Client: Which surface of the target does this minibinder cover?

Consultant: It covers a helical face bearing aromatic and charged side chains, along with a partly hydrophobic loop near the C-terminus. The target is an Actinomycetes protein called Bacteriocin-protection, YdeI or OmpD-Associated. All structures and outcomes here are computed, with nothing measured at the bench.

Client: The target sequence is: MGSREMRNKKGALRARAPEMPADVKLELEQRGLRADFDHRPSYQRNDYLNWITRAERNEIRQKRLKQMLDELEKGGVFMRADHPASRK

The starting binder, 90 residues long, is: NEPVDMSEEELEKMAEKVFKEEIGPEVDLSKKDLKKLAKKAKEKFMKWYRRFKKEDPEPQDEEFWRRMFLQFANREVEKFQKKLAKKKKQ

Predicted structure:
Amino acid sequence: MGSREMRNKKGALRARAPEMPADVKLELEQRGLRADFDHRPSYQRNDYLNWITRAERNEIRQKRLKQMLDELEKGGVFMRADHPASRK
Amino acid sequence: NEPVDMSEEELEKMAEKVFKEEIGPEVDLSKKDLKKLAKKAKEKFMKWYRRFKKEDPEPQDEEFWRRMFLQFANREVEKFQKKLAKKKKQ
């Protein structure tokens, strides 16, 4: 089953969706946040995963992972910006 | 594969272009209202950008910044349209 690609407003194909790393998957499941992640728009899911996996050091990676988990738990926030459509 | 940092000037130009090309054609608002909304969306986006960069200084690609700007722009347009619709019904 291939990932569904998200199109921008001009119909151009976006970059390929990243595969979810095992550590991210584990943390989502352990915190009970997998459904919250899955209900986010595709661009937010892809942005979170790309952002976390591109971290230069593990310290940065863990900070980004924690931020994603906190935002999913709170709802209505994406990358420190209010996103009312994603409220729980 | 790492993204290259964009300057604030480049981000402002990107925001202006995106609003004109992707928001303006999709909404039925006057040119004057669109110009005002574009400026407001850009100002809010740049304020958020500076705070985001302070907390996470690594580069992000232009598409990430574009998606974030669209969030601010769509919100400003939505607020304005709701205000107009409310006045028309009163």

What happens with Glu2Tyr and Phe52Val together in the binder?

Consultant: Predicted affinity falls sharply against the start, which remains our reference, meaning the best design so far. Glu2, in the binder's opening loop, lies near the like-charged target Glu56, while Phe52 in helix 2 rests against target Met79. The variant has no reliable placement. Valine may be too small to cover the methionine, but either mutation could be responsible.

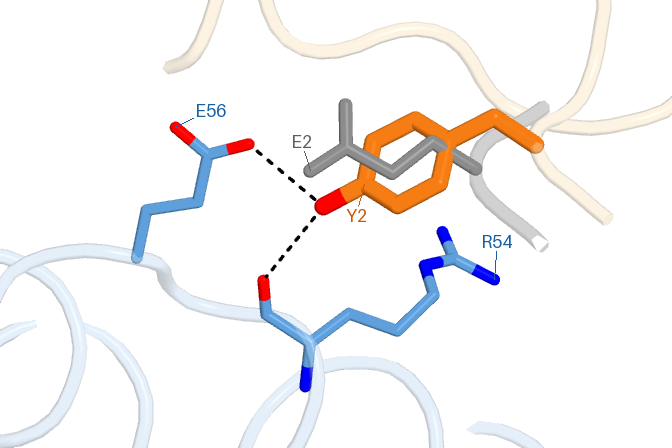
Glu2Tyr, with the old side chain in gray, the new one in orange, and target Arg54 and Glu56 in blue. Throughout, dashed lines are the polar contacts of just the one model drawn; a bond that most other predictions lack is treated as absent in the text.

Client: What about Glu2Asp with Arg67Tyr?

Consultant: This design is far inferior by the score. In the reference, Arg67 of binder helix 3 lies against target Tyr43 and forms a salt bridge with target Asp47. Position 2 keeps its charge while position 67 loses it, so I suspect the latter, though the variant's binding mode is too uncertain to check.

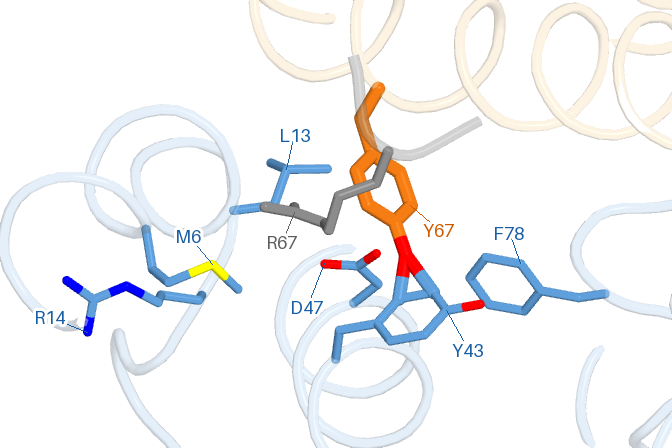
Arg67Tyr among target residues including Arg14, Tyr43, Asp47 and Phe78.

Client: And Glu58Asp alone?

Consultant: It comes out ahead in the prediction and becomes the reference. Glu58, in the binder loop between helices 2 and 3, pairs with target Arg64 but also presses against target Ile60 and the negatively charged Glu56. Aspartate, one carbon shorter, keeps only the salt bridge, which probably preserves the attraction while easing the repulsion.

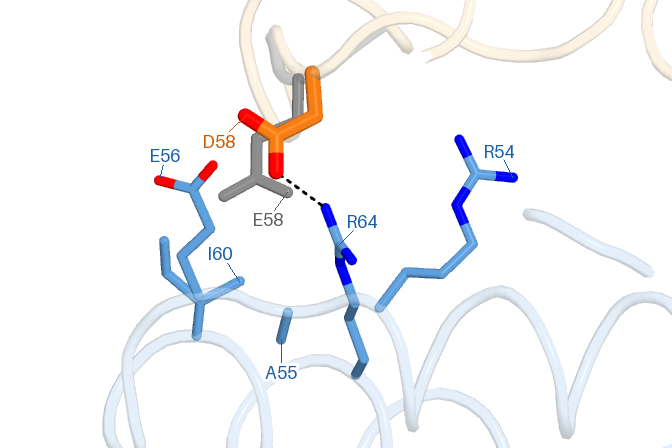
Glu58Asp with target Glu56, Ile60 and Arg64.

Client: How does Glu78Ala fare?

Consultant: Predicted affinity is about level, so the reference stays. Neither side chain at this helix 3 position keeps up a contact with the target, so there seems little to gain or lose.

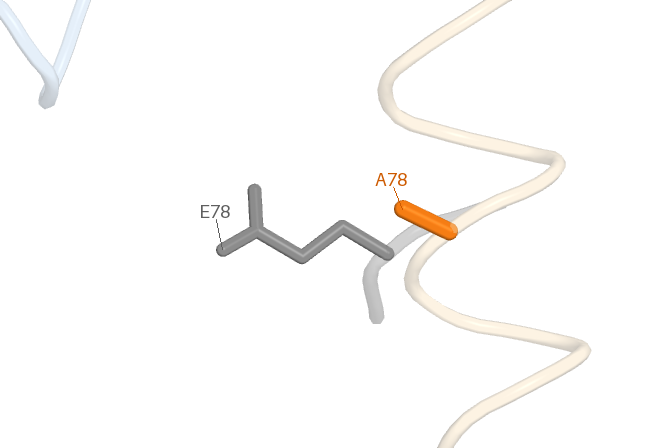
Glu78Ala, with no target residue near enough to be drawn.

Client: What does Asp58Gln do?

Consultant: It roughly ties in the prediction, and Asp58 is kept. Glutamine replaces the salt bridge to target Arg64 with a hydrogen bond. It also touches target Glu56 and hydrogen-bonds to the target backbone at Arg54 and Glu56. A neutral amide avoids repulsion too, and its added bonds may offset the lost charge pairing.

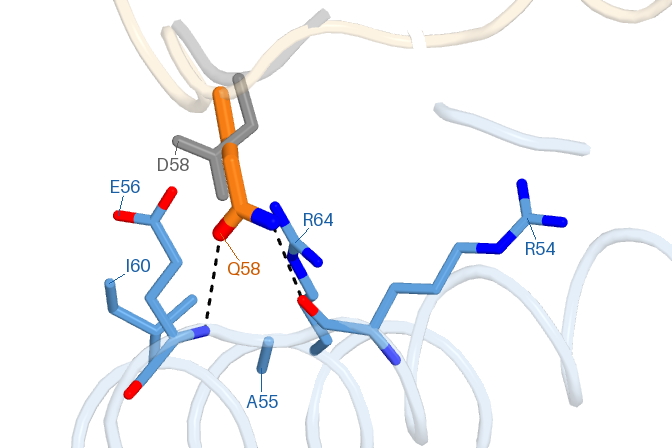
Asp58Gln with target Arg54, Glu56 and Arg64.

Client: Suppose the binder takes Lys20Glu and Arg75Met.

Consultant: The score hardly moves, and neither is carried forward. Position 20 in helix 1 has no lasting target contact with either charge. In helix 3, Arg75 leans on target Pro84, and methionine does the same while also reaching target Asp82. That contact may depend more on a long carbon chain than on charge.

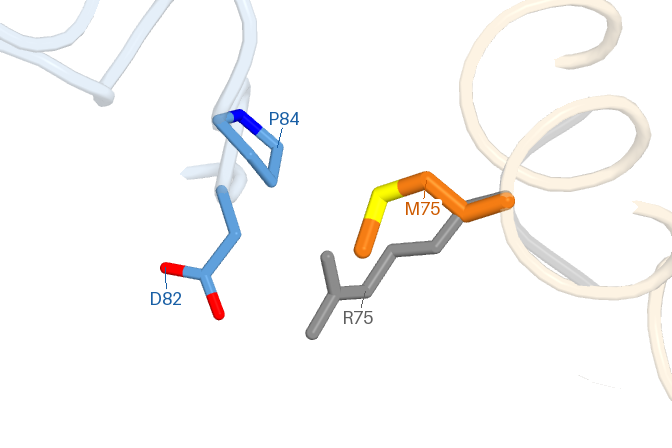
Arg75Met beside target Asp82 and Pro84.

Client: What about Asp56Glu?

Consultant: It comes out far behind in the prediction. Asp56 in the binder loop hydrogen-bonds to target Trp51 and forms a salt bridge with target Arg64. Glutamate keeps the bridge but lies against the tryptophan without the hydrogen bond. As the charge is the same, the extra length presumably fits this site poorly.

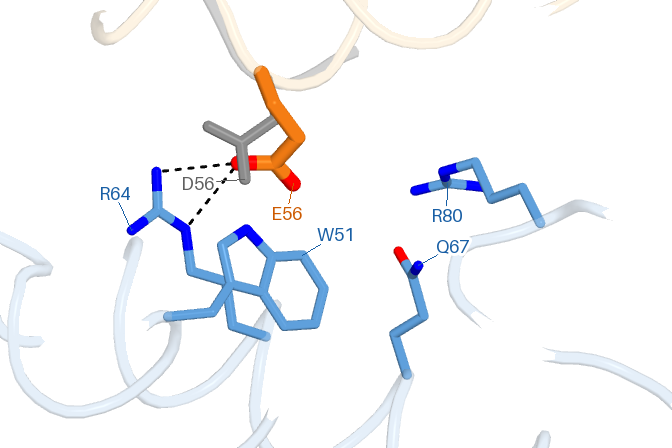
Asp56Glu with target Trp51, Arg64, Gln67 and Arg80.

Client: And Met68Ala?

Consultant: Predicted affinity falls steeply. Met68 in binder helix 3 nestles against Phe78 and Met79 of the target loop, and with alanine no dependable complex emerges. A single methyl group probably leaves a gap in the hydrophobic middle of the interface.

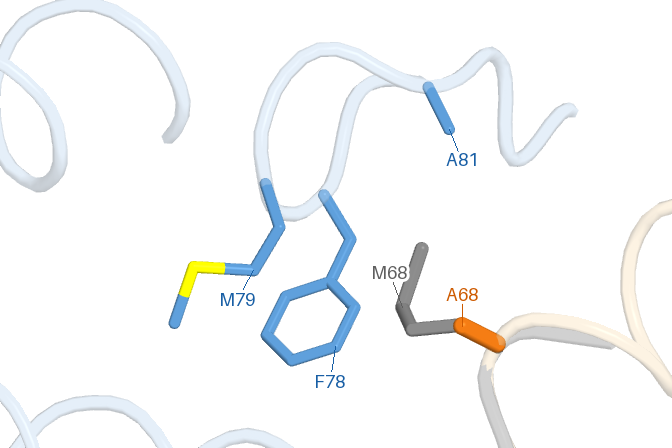
Met68Ala, overlaid on the earlier design's pose, with target Phe78, Met79 and Ala81.

Client: How does Phe64Lys compare?

Consultant: By the score, it is greatly inferior. Phe64, one helical turn from Met68 in the binder, covers target Met79, whereas lysine only grazes that residue and target Asp47. Elsewhere, binder Trp48 leaves target Ala81, binder Phe52 leaves target Met79, and binder Gln71 loses its hydrogen bond to target Tyr43. Trading the ring for a charge appears to loosen the surrounding interface.

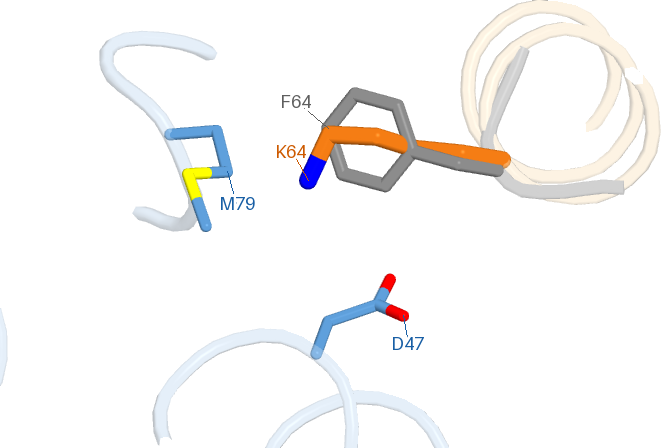
Phe64Lys with target Asp47 and Met79.

Client: What happens with Gln71Asp?

Consultant: The prediction puts it far behind. Gln71 in binder helix 3 hydrogen-bonds to target Tyr43 and sits against target His83. Aspartate keeps the hydrogen bond but no longer reaches the histidine. The lost packing may matter, as may the cost of stripping water from a charged group.

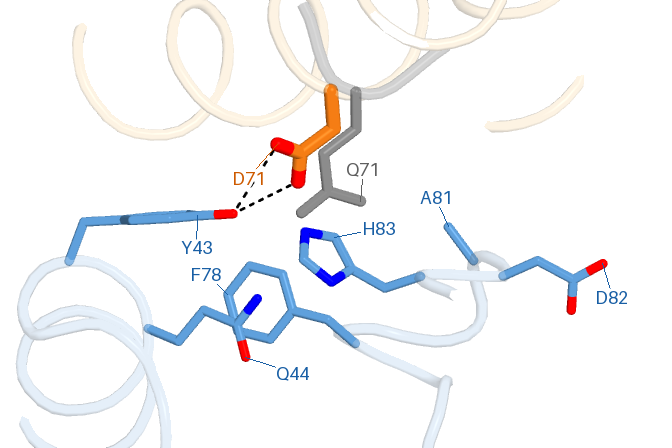
Gln71Asp with target residues including Tyr43, Asp82 and His83.

Client: And Glu63Asp together with Asn74Asp?

Consultant: Predicted affinity rises, and both mutations enter the reference. Neither helix 3 position has a steady partner beforehand. Now Asp74 lies against target Arg4 and forms salt bridges with target Arg4 and Arg7, while Asp63 just brushes target Arg14. The binder also shifts, and its Asn1 gains a backbone hydrogen bond to target Arg54. An acid facing those arginines is a plausible explanation, but neither mutation is assessed alone.

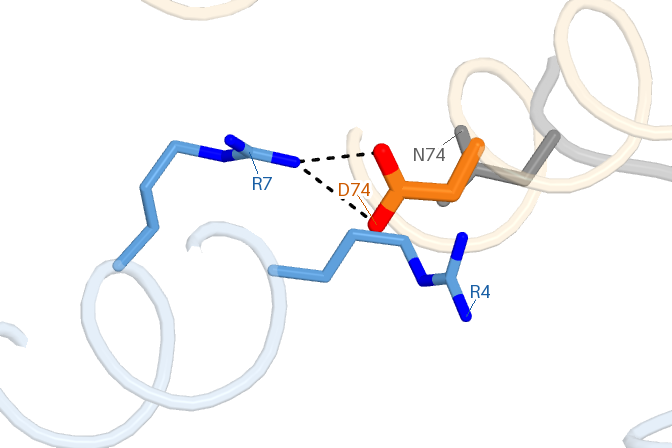
Asn74Asp with target Arg4 and Arg7.

Client: What does Asp61Pro do?

Consultant: This design is superior by the score and takes over as the reference. Asp61 in the binder loop forms a salt bridge with target Arg54; proline rests against that arginine instead, and binder Gln60 gains a hydrogen bond to it. Binder Asn1 and Pro3 lose their contacts with the same arginine, and binder Asp56 stops packing against target Trp51, though their hydrogen bond remains. These exchanges do not clearly explain the gain. Proline may stiffen the loop in a suitable shape.

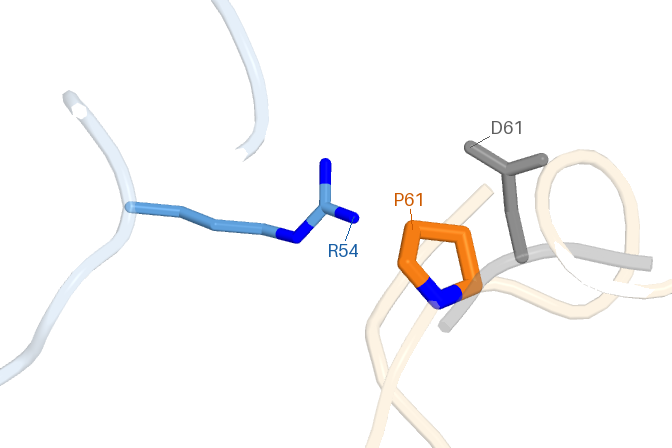
Asp61Pro beside target Arg54.

Client: What about Arg67Ile with Glu78Gly?

Consultant: The pair lands far behind in the prediction. Binder Arg67 normally meets target Tyr43 and Asp47, and binder Glu78 now skims target Arg4, but the variant cannot be placed with confidence. Isoleucine, like tyrosine earlier, cannot make the salt bridge. Glycine may also destabilize helix 3, so the cause remains open.

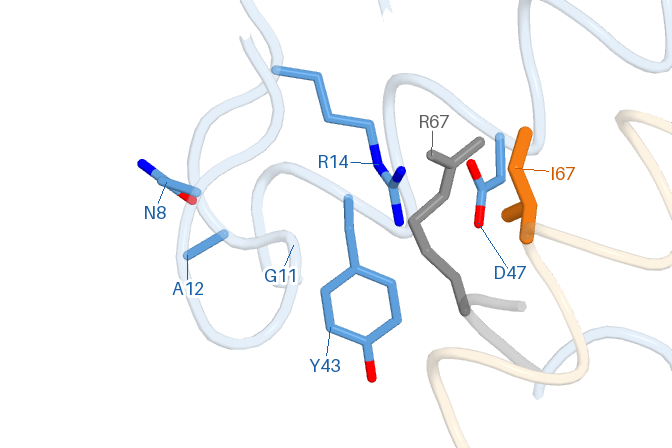
Arg67Ile with target residues including Arg14, Tyr43 and Asp47.

Client: And Phe64Val with Glu78Val?

Consultant: There is a large fall in predicted affinity. Val64 loses target Met79 and only glances off target Arg54, while Val78 has no stable partner. Binder Asp74 also loses its packing against target Arg4 and its bridge to target Arg7. The earlier single mutations at 64 and 78 point toward the missing ring, although Val78 could contribute.

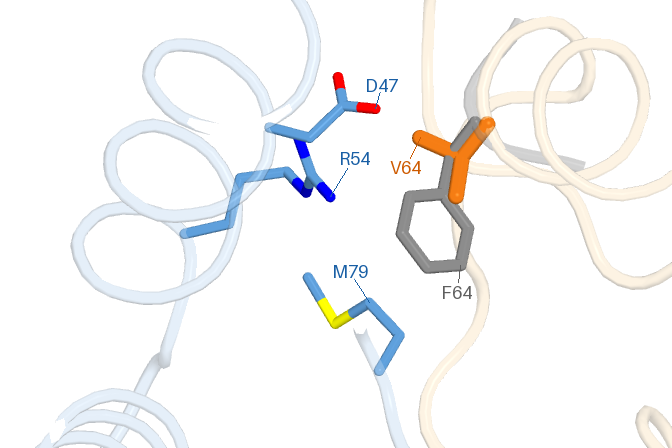
Phe64Val with target Asp47, Arg54 and Met79.

Client: How does Trp48Gly fare?

Consultant: It is inferior by a wide margin in the score. Trp48 in binder helix 2 hydrogen-bonds to the backbone of target Met79 and covers target Ala81. Glycine does neither, and binder Met68 loses hold of target Phe78 and Met79. New contacts, from binder Phe52 to target Trp51 and binder Gln71 to target Phe78, do not compensate. The bulky indole likely helps seat its neighbors, and glycine may weaken the helix as well.

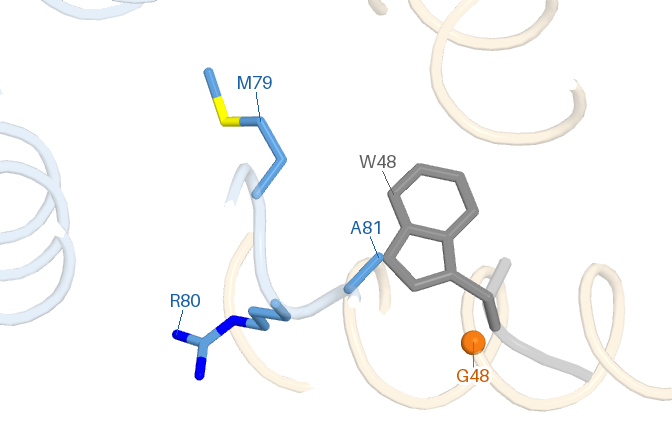
Trp48Gly with target Met79, Arg80 and Ala81.

Client: What happens with Glu55His?

Consultant: Predicted affinity is essentially unchanged, and Glu55 stays. Either residue at this helix 2 position lies against target Arg80 and hydrogen-bonds to target Lys63 through its own backbone. That bond needs no particular side chain, which may explain the tolerance.

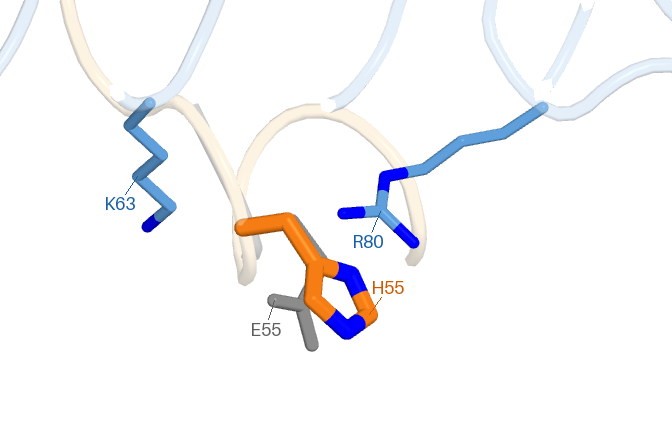
Glu55His with target Lys63 and Arg80.

Client: And Asp56Glu on the present reference?

Consultant: It comes out behind in the prediction, so Asp56 stays. Here glutamate keeps both the hydrogen bond to target Trp51 and the bridge to target Arg64, and adds packing against the tryptophan. The contacts therefore do not explain the loss, and the broken hydrogen bond seen earlier cannot account for both results. The longer chain may be strained or more costly to hold still.

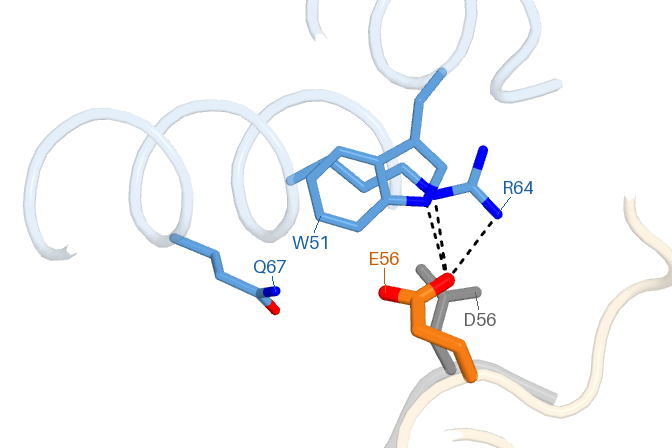
Asp56Glu with target Trp51, Arg64 and Gln67.

Client: Which design is best overall?

Consultant: The one carrying Glu58Asp, Asp61Pro, Glu63Asp and Asn74Asp. It is far superior to the start by the score, and its interface is predicted with confidence. Its sequence is: NEPVDMSEEELEKMAEKVFKEEIGPEVDLSKKDLKKLAKKAKEKFMKWYRRFKKEDPDPQPEDFWRRMFLQFADREVEKFQKKLAKKKKQ

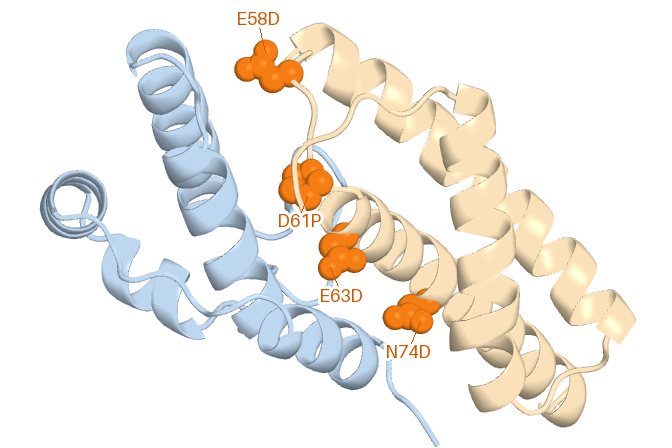
The whole final complex, with the target in pale blue, the binder in pale orange, and side chains that differ from the start as orange spheres.

Client: So what does this target want from a binder?

Consultant: The predictions favor large hydrophobic side chains around target Phe78, Met79 and Ala81. Binder Trp48, Phe64 and Met68 have the clearest support, since single mutations at each sharply lower predicted affinity. Binder Phe52 and Phe72 complete that patch, though neither is varied alone.

Around it, they favor polar residues of matching length and charge: binder Gln71 against target Tyr43 and His83, a short Asp56 for target Trp51 and Arg64, and probably Arg67 for target Asp47. At binder position 58, aspartate or neutral glutamine engages target Arg64 without crowding a like charge. Binder Pro61 suits the loop beside target Arg54, and binder Asp74, introduced with Asp63, faces target Arg4 and Arg7. Binder positions 20, 55, 75 and 78 each tolerate at least one alternative.

They argue against shrinking or charging the hydrophobic patch, putting aspartate at binder position 71, lengthening the acid at 56 or 58, and, less certainly, removing the positive charge at 67.